A minibinder against a GCN5-related N-acetyltransferase

The starting design was an 88-residue minibinder that laid its beta sheet against a GCN5-related N-acetyltransferase from Sulfobacillus acidophilus. All structures and binding effects described here are computed predictions, and none was measured.

Target sequence: MVIREALASDRNALQSLYEELVSRNVLVTSTQIERFLKDDDNFLFVCDDSGLVLGTAQLGICMDAMFNNQPFAVVENVIVDSRHRRKGVGMRLLHHIETVCRARHCTKIMLVSGAERHGGHALFKRAGYVSDAMVGFKKYLGQSKGKGK

Starting binder sequence: MSEVKKLKASLTVETDKGTYTLKEPYELENDDGEKVYVLFFKFKSKDSSDDEPRKHVFPIPTDDNFDEVLEMVADLLKDGKLEELFSQ

The two are predicted to dock like this:
Amino acid sequence: MVIREALASDRNALQSLYEELVSRNVLVTSTQIERFLKDDDNFLFVCDDSGLVLGTAQLGICMDAMFNNQPFAVVENVIVDSRHRRKGVGMRLLHHIETVCRARHCTKIMLVSGAERHGGHALFKRAGYVSDAMVGFKKYLGQSKGKGK
Amino acid sequence: MSEVKKLKASLTVETDKGTYTLKEPYELENDDGEKVYVLFFKFKSKDSSDDEPRKHVFPIPTDDNFDEVLEMVADLLKDGKLEELFSQ
Repeated sequence: MVIREALASDRNALQSLYEELVSRNVLVTSTQIERFLKDDDNFLFVCDDSGLVLGTAQLGICMDAMFNNQPFAVVENVIVDSRHRRKGVGMRLLHHIETVCRARHCTKIMLVSGAERHGGHALFKRAGYVSDAMVGFKKYLGQSKGKGK
Repeated sequence: MSEVKKLKASLTVETDKGTYTLKEPYELENDDGEKVYVLFFKFKSKDSSDDEPRKHVFPIPTDDNFDEVLEMVADLLKDGKLEELFSQ
């Protein structure tokens, strides 16, 4: 079981994982995966078990103006294949991310999770994330559909 | 609070697929008290259709010293056994 950066060949596996995460309207492309590999501050990690992708997480490292060139990090799109839970996949992904963030001198890692995602909340708490120190705000900038008004 | 130490090293590994260049090696201690080397590489493919380097990061928990880790990584890269760097 290995944590590695996603390759273009992982497109189908990532597509399937993200369809579990957000239900519909997912489009993963080989071109977008390659953009992650070529970008120094954006990482797309997968958990690979003998050629089977069991989970994924996305890491973004952001410039911070306040702390002498020490960035902060954002984690998004964490999903473990529902058929392979309780194998430590989520924790391995988060530990790998934290190790990379520490090496990059990040002062903090931030994420938000839907209020109903209790399994993910338990995982993040075990990994040392705190959920009651701040209030998260989200605004969707999605497409407005004209039909059904 | 674990400290992150930037290490001094130069490593270039040429393979039949392209060239790996070590960019930023770091040493840190994880929450379990284990020493971890974090190696950032750039890989430039010999495939002329793809001329932009790709990044690759290898966190390696180990009791070995840094020189031993660099030798092991170089050998694994030359042998095409990259995935063995992540095995438990």

The binder's fourth strand ran through the middle of the interface. There Lys55 formed a salt bridge with the target's Glu5 and hydrogen bonds to the target backbone at Phe36, Leu37, Asp39 and Asn42, while the binder's Val57 lay against the target's Phe43, Phe45 and Val100. On one side, the binder's Val4, Tyr26, Leu28, Val38, Phe40 and Pro59 covered the target's helical stretch from His96 to His105. On the other, the binder's Lys42, Asp50 and Arg54 paired with the target's Asp40, Lys38 and Glu34, respectively. Every mutation below was made in the binder, on the best design so far.

The first trial was H56Y, at a fourth-strand histidine that only grazed the target's Glu5. It was predicted to be beneficial and was kept. The tyrosine lightly touched the target's Leu7 and Leu37 as well as Glu5. The larger ring may have covered more nonpolar surface, though such faint contacts explain the gain only loosely.

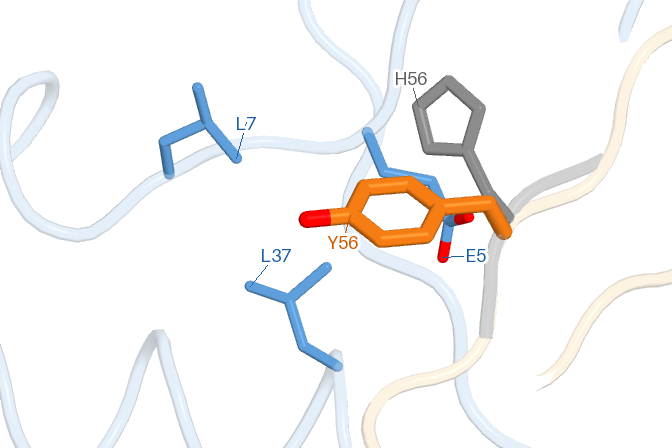
H56Y near the target's Glu5, Leu7 and Leu37, with the old side chain in gray, the new one in orange and target residues in blue. The close-ups each come from a single predicted structure, whose polar contacts are dashed; the discussion ignores those that don't recur across predictions.

Trial 2 combined P53F and K55R. Pro53 had brushed the target's Leu37 and Lys38, and Lys55 held the polar network described above. The prediction was strongly deleterious. Arg55 preserved the salt bridge and hydrogen bonds but no longer lay against the target's Asp39, Phe53 only skimmed the target's Lys38, and the binder's Asp50 lost its salt bridge. Either bulkier side chain might have disturbed the fit.

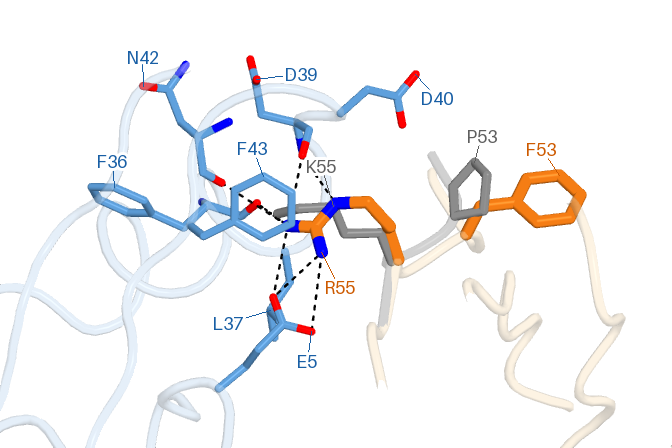
K55R and P53F with the target's Glu5, Phe36, Leu37, Asp39, Asp40, Asn42 and Phe43.

In trial 3, T15I changed a threonine away from the interface, and P59I a proline resting against the target's His96 and Thr99. Together they were predicted to be beneficial, and both were carried forward. Ile15 stayed clear of the target, and Ile59 had the same partners as the proline. Isoleucine suits a strand and may have fitted the helix face better, though an indirect effect of T15I remained possible.

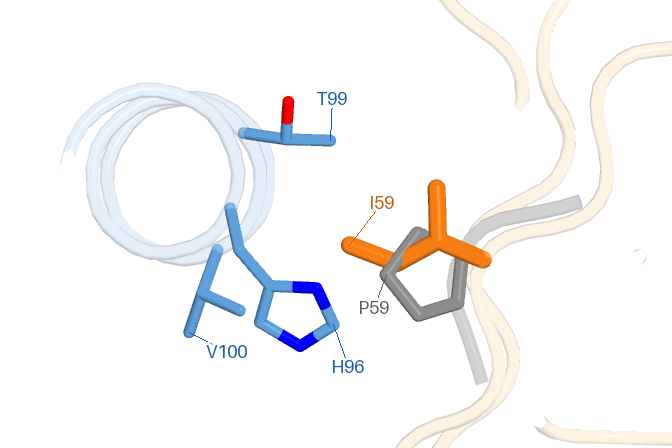
P59I against the target's His96, Thr99 and Val100.

Trial 4 made P25A, D51E, E52D and P53A. Pro25 and Asp51 had no lasting target contact, Glu52 leaned on the target's Lys38, and Pro53 grazed that lysine and Leu37. This set was predicted to be beneficial and joined the best design so far. Asp52 now formed a salt bridge with the target's Lys38, which Glu51 also brushed. Farther off, the binder's tail settled onto the target, with Ser87 making a backbone hydrogen bond to Ile3 and Gln88 one to Arg92. Both the charge pair and the tail could have helped, but no single mutation could be credited.

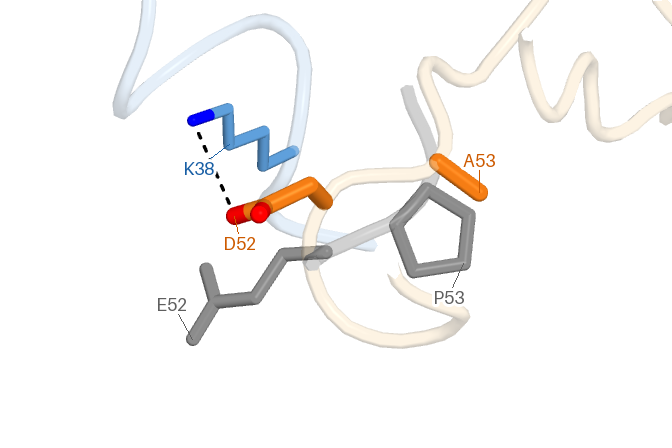
E52D and P53A beside the target's Lys38.

Next, trial 5 brought S2W, V4Q, E29K and K55Y. Ser2 and Glu29 had skimmed the target's Arg102, Val4 lay against its Arg102 and His105, and Lys55 still held its network. The combination was predicted to be deleterious. Trp2 leaned on the target's Arg102 and Gln4 hydrogen-bonded to the backbone of its Ala103, but Tyr55 lost the Glu5 salt bridge and the bonds to the target's Phe36, Asp39 and Asn42. Removing a positive charge from this acidic, carbonyl-lined site was a likely cost.

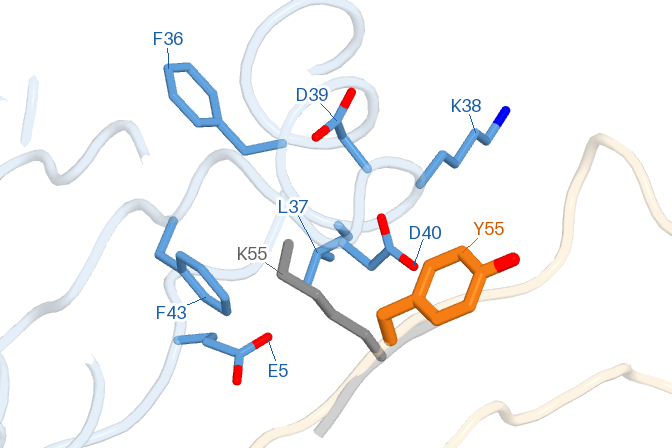
K55Y among the target's Glu5, Phe36, Leu37, Lys38, Asp39, Asp40 and Phe43.

Trial 6 paired M1W, at a methionine free of the target, with E51F, at the glutamate brushing the target's Lys38. A deleterious effect was predicted. Trp1 lay against the target's His95, Thr99 and Arg102 and made hydrogen bonds there, but Phe51 found no partner and the tail's hydrogen bonds disappeared. The new contacts apparently did not offset those losses, or the loss of an acid near the lysine.

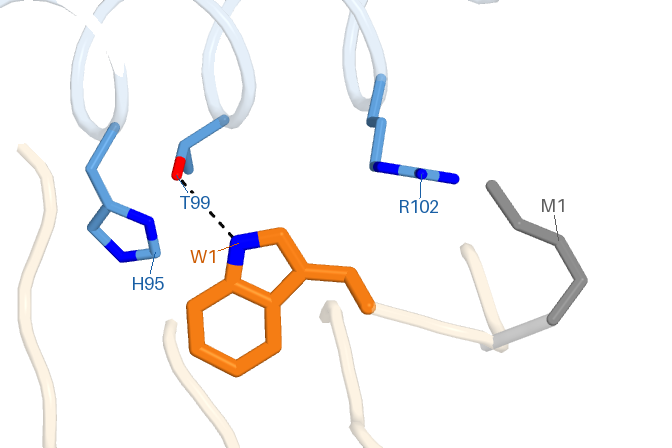
M1W with the target's His95, Thr99 and Arg102, the old binder laid onto the new pose.

Trial 7 made I59P and F86L. Ile59 had rested against the target's His96 and Thr99, and Phe86 against its Val2 and Arg4. The pair was predicted to be strongly deleterious. Of those target residues, Pro59 kept only His96 and Leu86 only Arg4, and the tail's hydrogen bonds were lost. Smaller side chains probably left both patches less well covered.

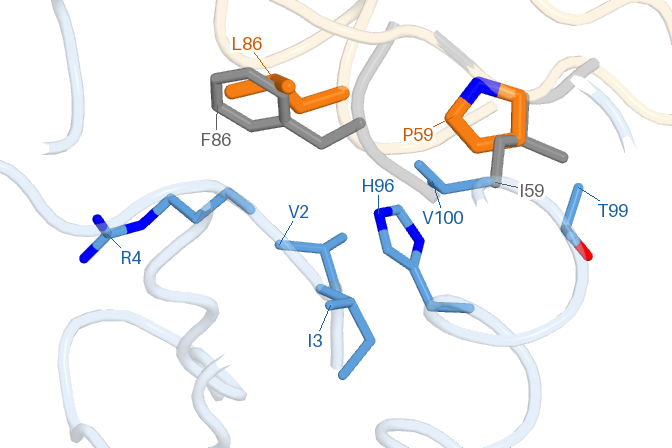
F86L and I59P with the target's Val2, Ile3, Arg4, His96, Thr99 and Val100.

M1T, alone in trial 8, replaced the methionine that had no lasting contact. It was predicted to be neutral and was not kept. Threonine did not engage the target either, so there was presumably little to gain or lose.

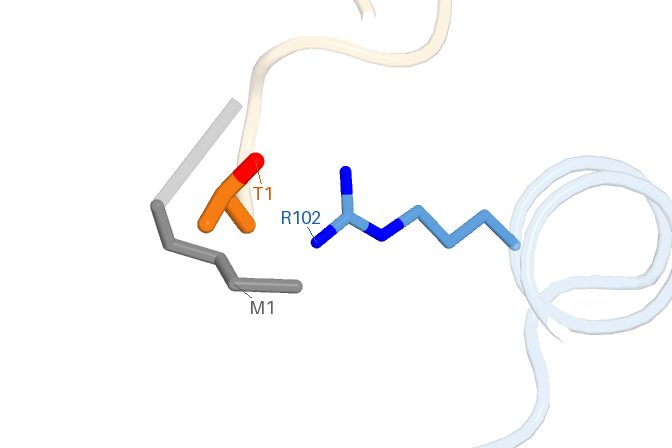
M1T near the target's Arg102.

Trial 9 combined K35R, at a lysine outside the interface, with F86L, at the ring covering the target's Val2 and Arg4. The predicted effect was deleterious. Arg35 touched nothing on the target, while Leu86 again lost Val2 and the tail came loose. This suggested that the aromatic ring helped seat the tail, and that I59P had added to the larger penalty in trial 7.

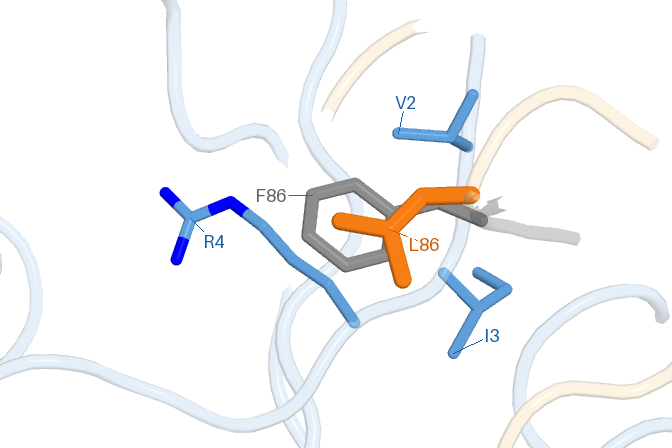
F86L beside the target's Val2, Ile3 and Arg4.

Trial 10 made S2G, D52G, K55L and Y56M. Ser2 and Tyr56 had lightly touched the target's Arg102 and Glu5, Asp52 paired with its Lys38, and Lys55 made the central polar contacts. These mutations were predicted to be strongly deleterious. The variant could not be placed reliably on the target, so its contacts were unknown. Leucine cannot replace lysine's charge or side-chain hydrogen bonds, which made K55L a plausible but unproven cause.

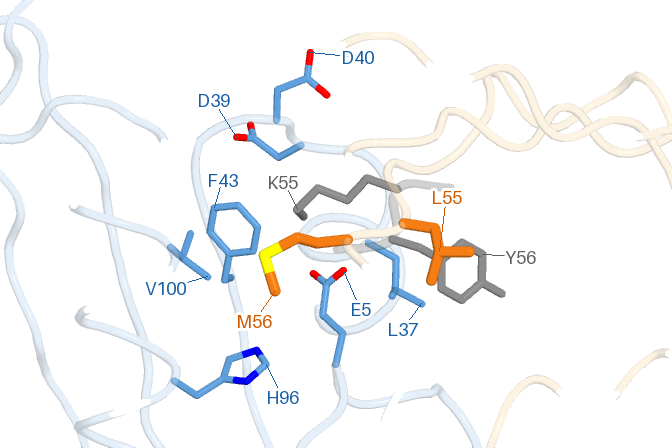
K55L and Y56M, laid onto the earlier design's pose, with the target's Glu5, Leu37, Asp39, Asp40, Phe43, His96 and Val100.

In trial 11, L28P and E29D altered the second strand, where Leu28 grazed the target's Thr99, Arg102 and Ala103, and Glu29 its Arg102. The result was a strongly deleterious prediction. Pro28 retained just a faint touch on that arginine, Asp29 had none, and the tail's bonds were gone. Proline lacks a backbone amide hydrogen and may have distorted the strand.

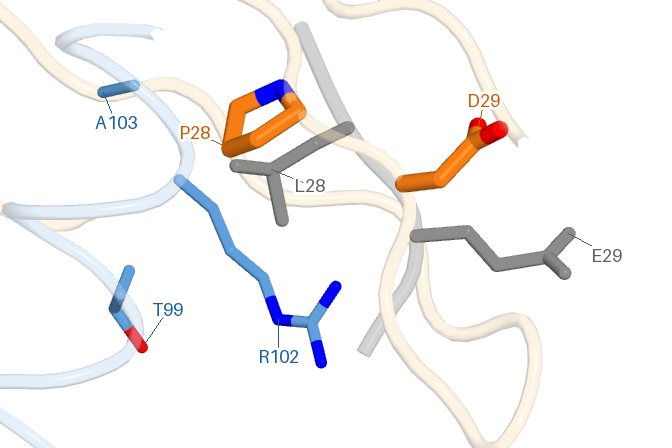
L28P and E29D facing the target's Thr99, Arg102 and Ala103.

Trial 12 changed the same lightly touching leucine by itself, with L28Q. This was predicted to be deleterious. Gln28 gained a hydrogen bond to the backbone of the target's Thr99, but the tail again lost its bonds. Leucine's nonpolar cover, however light, seemed to suit this spot better than a polar amide.

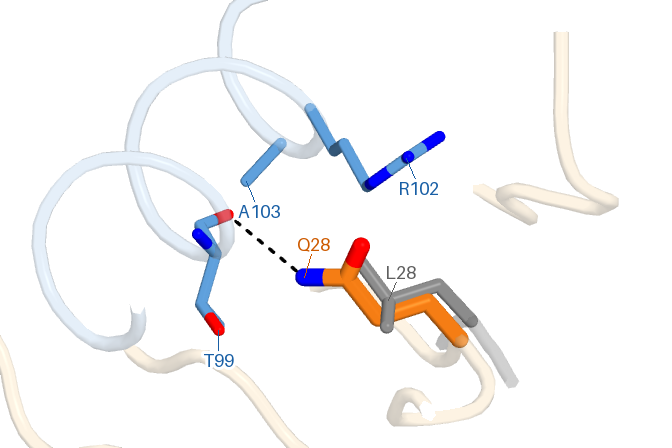
L28Q facing the target's Thr99, Arg102 and Ala103.

Trial 13 comprised E51D, Y56P, E71K and F86L. Glu51 and Tyr56 had brushed the target's Lys38 and Glu5, Glu71 lay away from the target, and Phe86 covered its Val2 and Arg4. The set was predicted to be strongly deleterious. Asp51 lost its contact, Leu86 kept only the target's Val2, and the tail's bonds were lost. Pro56 still grazed the target's Glu5, but a proline in the central strand may have strained the backbone.

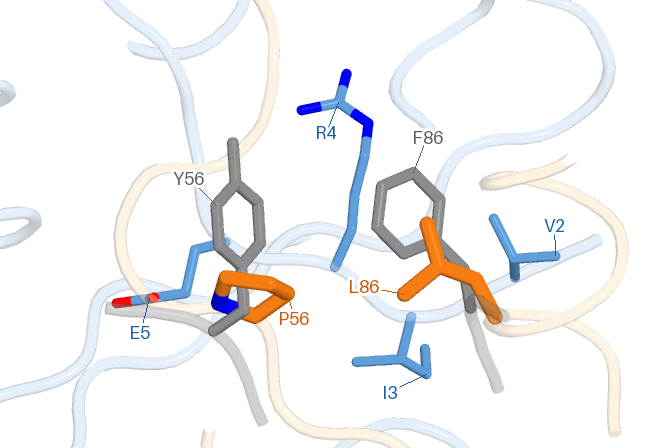
F86L and Y56P with the target's Val2, Ile3, Arg4 and Glu5.

Trial 14 introduced M1E, E29Y, F40I and D52G. Met1 was free, Glu29 skimmed the target's Arg102, Phe40 lay against its Val100, Ala103 and Arg104, and Asp52 paired with its Lys38. Overall the mutations were predicted to be neutral, and none was adopted. Ile40 merely grazed the target's Arg104, Gly52 made no contact, and the binder's Val57 lost packing. However, the binder's Asp50 took over the salt bridge to Lys38 and its Glu24 paired with Arg104, which may have compensated.

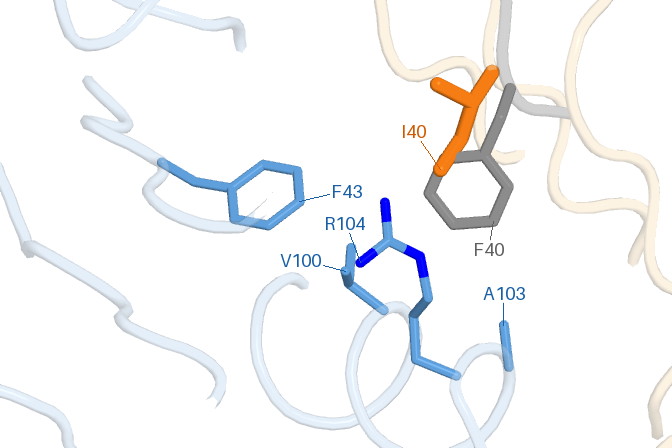
F40I with the target's Phe43, Val100, Ala103 and Arg104.

In trial 15, E51D shortened the acid brushing the target's Lys38, and I59M replaced the isoleucine against its His96 and Thr99. The prediction was deleterious. Asp51 kept its light contact and Met59 even reached the target's Val100, yet the tail's bonds were lost. Flexible methionine may have fitted less firmly than branched isoleucine, although the local contacts did not explain the result.

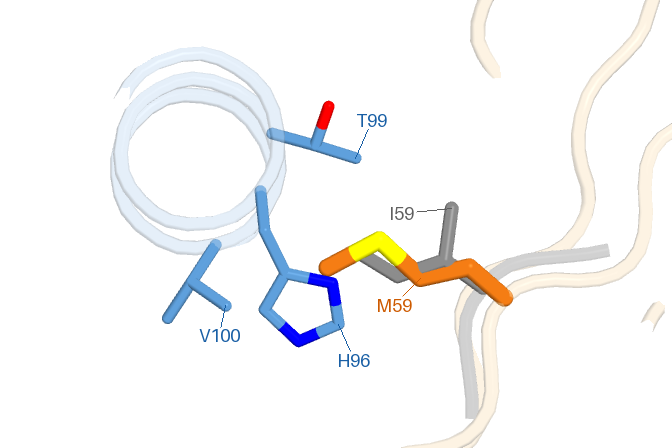
I59M against the target's His96, Thr99 and Val100.

Trial 16 made Y56L, I59G, E84K and F86A. Tyr56 had grazed the target's Glu5, Ile59 covered its His96 and Thr99, Glu84 was free, and Phe86 covered its Val2 and Arg4. A strongly deleterious effect was predicted. Gly59 scarcely reached the target's His96, Ala86 kept only its Val2, and the binder's Gln88 lost its hydrogen bond. Stripping so much nonpolar surface was the likeliest reason.

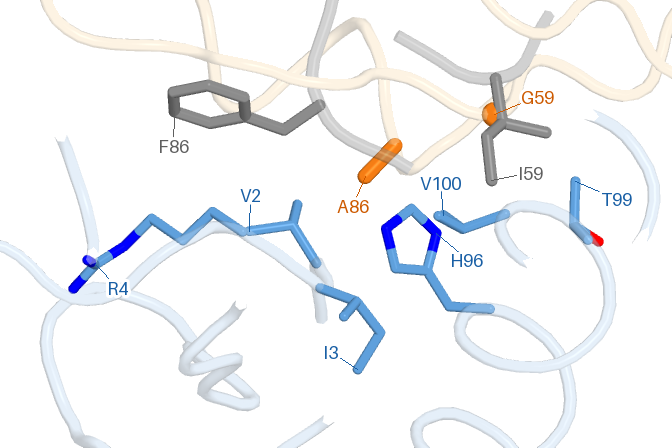
F86A and I59G with the target's Val2, Ile3, Arg4, His96, Thr99 and Val100.

Trial 17 combined F40Y, D52R, I59L and F86H. The old residues had met the target at Val100, Ala103 and Arg104 (Phe40), Lys38 (Asp52), His96 and Thr99 (Ile59), and Val2 and Arg4 (Phe86). The variant was predicted to be strongly deleterious. Tyr40 traded the target's Val100 and Ala103 for Phe43, and Arg52 put a positive charge against the target's Lys38. Leu59 and His86 kept their partners, but the tail's bonds vanished. Charge repulsion and more polar rings could each have contributed.

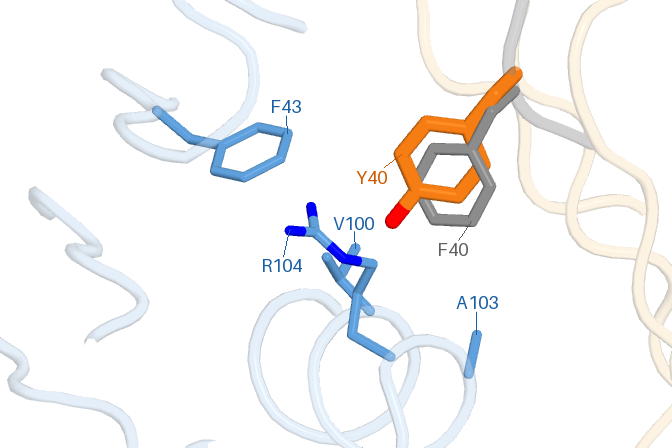
F40Y with the target's Phe43, Val100, Ala103 and Arg104.

Trial 18 tested E29K alone, reversing the charge of a residue that skimmed the target's Arg102. It was predicted to be neutral, leaving the best design so far unchanged. Lys29 touched the arginine just as faintly, probably too distantly for charge to matter. This made E29K an unlikely cause of the loss in trial 5.

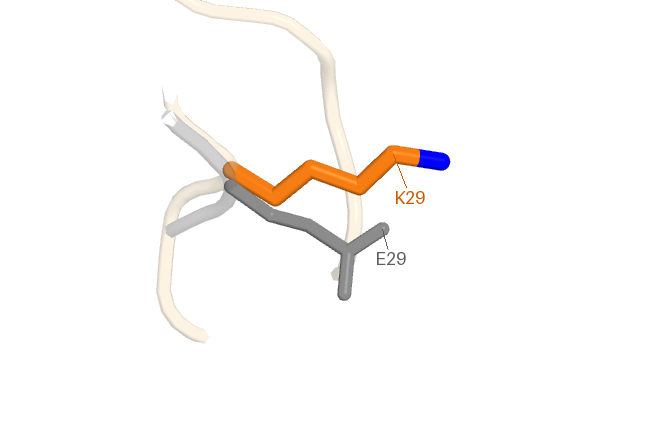
E29K, with no target residue close enough to be drawn.

Trial 19 made V4N, E51I, D52P and S87I. Val4 had lain against the target's Arg102 and His105, Glu51 and Asp52 met its Lys38, and Ser87 bonded to the backbone of its Ile3. These were predicted to be deleterious. Asn4 hydrogen-bonded to the target's Arg102, Ala103 and His105, but Pro52 gave up the salt bridge, and Ile87 leaned on the target's Val2 while the tail lost its bonds. The new polar contacts apparently could not repay those losses.

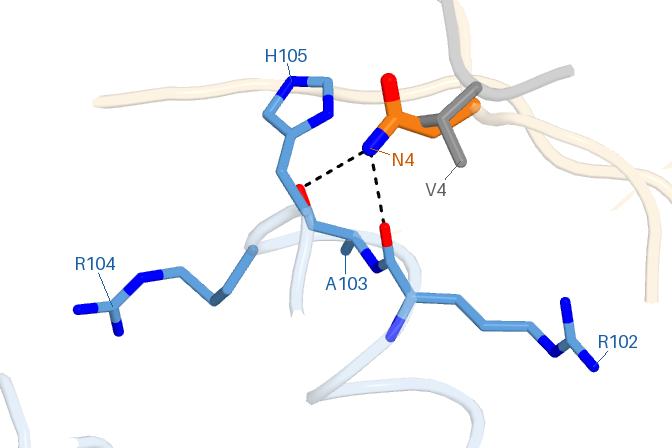
V4N beside the target's Arg102, Ala103, Arg104 and His105.

The best design overall was the one from trial 4, carrying T15I, P25A, D51E, E52D, P53A, H56Y and P59I. Together these were predicted to be strongly beneficial relative to the start, and the interface was modelled with confidence.

Final binder sequence: MSEVKKLKASLTVEIDKGTYTLKEAYELENDDGEKVYVLFFKFKSKDSSDEDARKYVFIIPTDDNFDEVLEMVADLLKDGKLEELFSQ

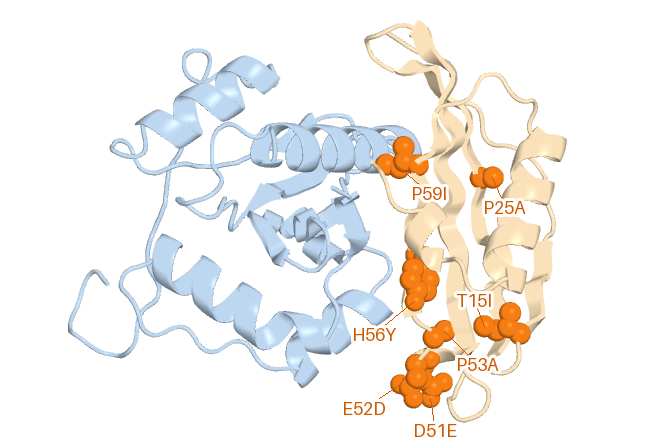
The whole final complex, with the target in pale blue, the binder in pale orange and side chains that differ from the start as orange spheres.

For this target, the predictions favor an intact central binder strand with lysine at 55, reaching the target's Glu5 and the backbone from Phe36 to Asn42, and tyrosine at 56. They favor nonpolar side chains facing the target's His96 to His105, particularly isoleucine at binder position 59 and leucine at 28, alongside Val4, Tyr26, Val38, Phe40 and Val57. They also favor an acid near the target's Lys38, from binder position 52 or perhaps 50, and phenylalanine at 86 over the target's Val2 and Arg4, with the tail bonded to its Ile3 and Arg92. The binder's Lys42 and Arg54 supplied partners for the target's Asp40 and Glu34 but were never varied. Binder position 29 tolerated charge reversal, and position 40 accepted isoleucine in one combination.

The predictions argue against replacing the binder's Lys55, putting proline at its strand positions 28, 56 or 59, shrinking 59 or 86, or setting a positive charge against the target's Lys38, although these changes were tested only alongside others. New contacts at the rim did not ensure a predicted gain, and most deleterious variants had loosened the tail's hold on the target.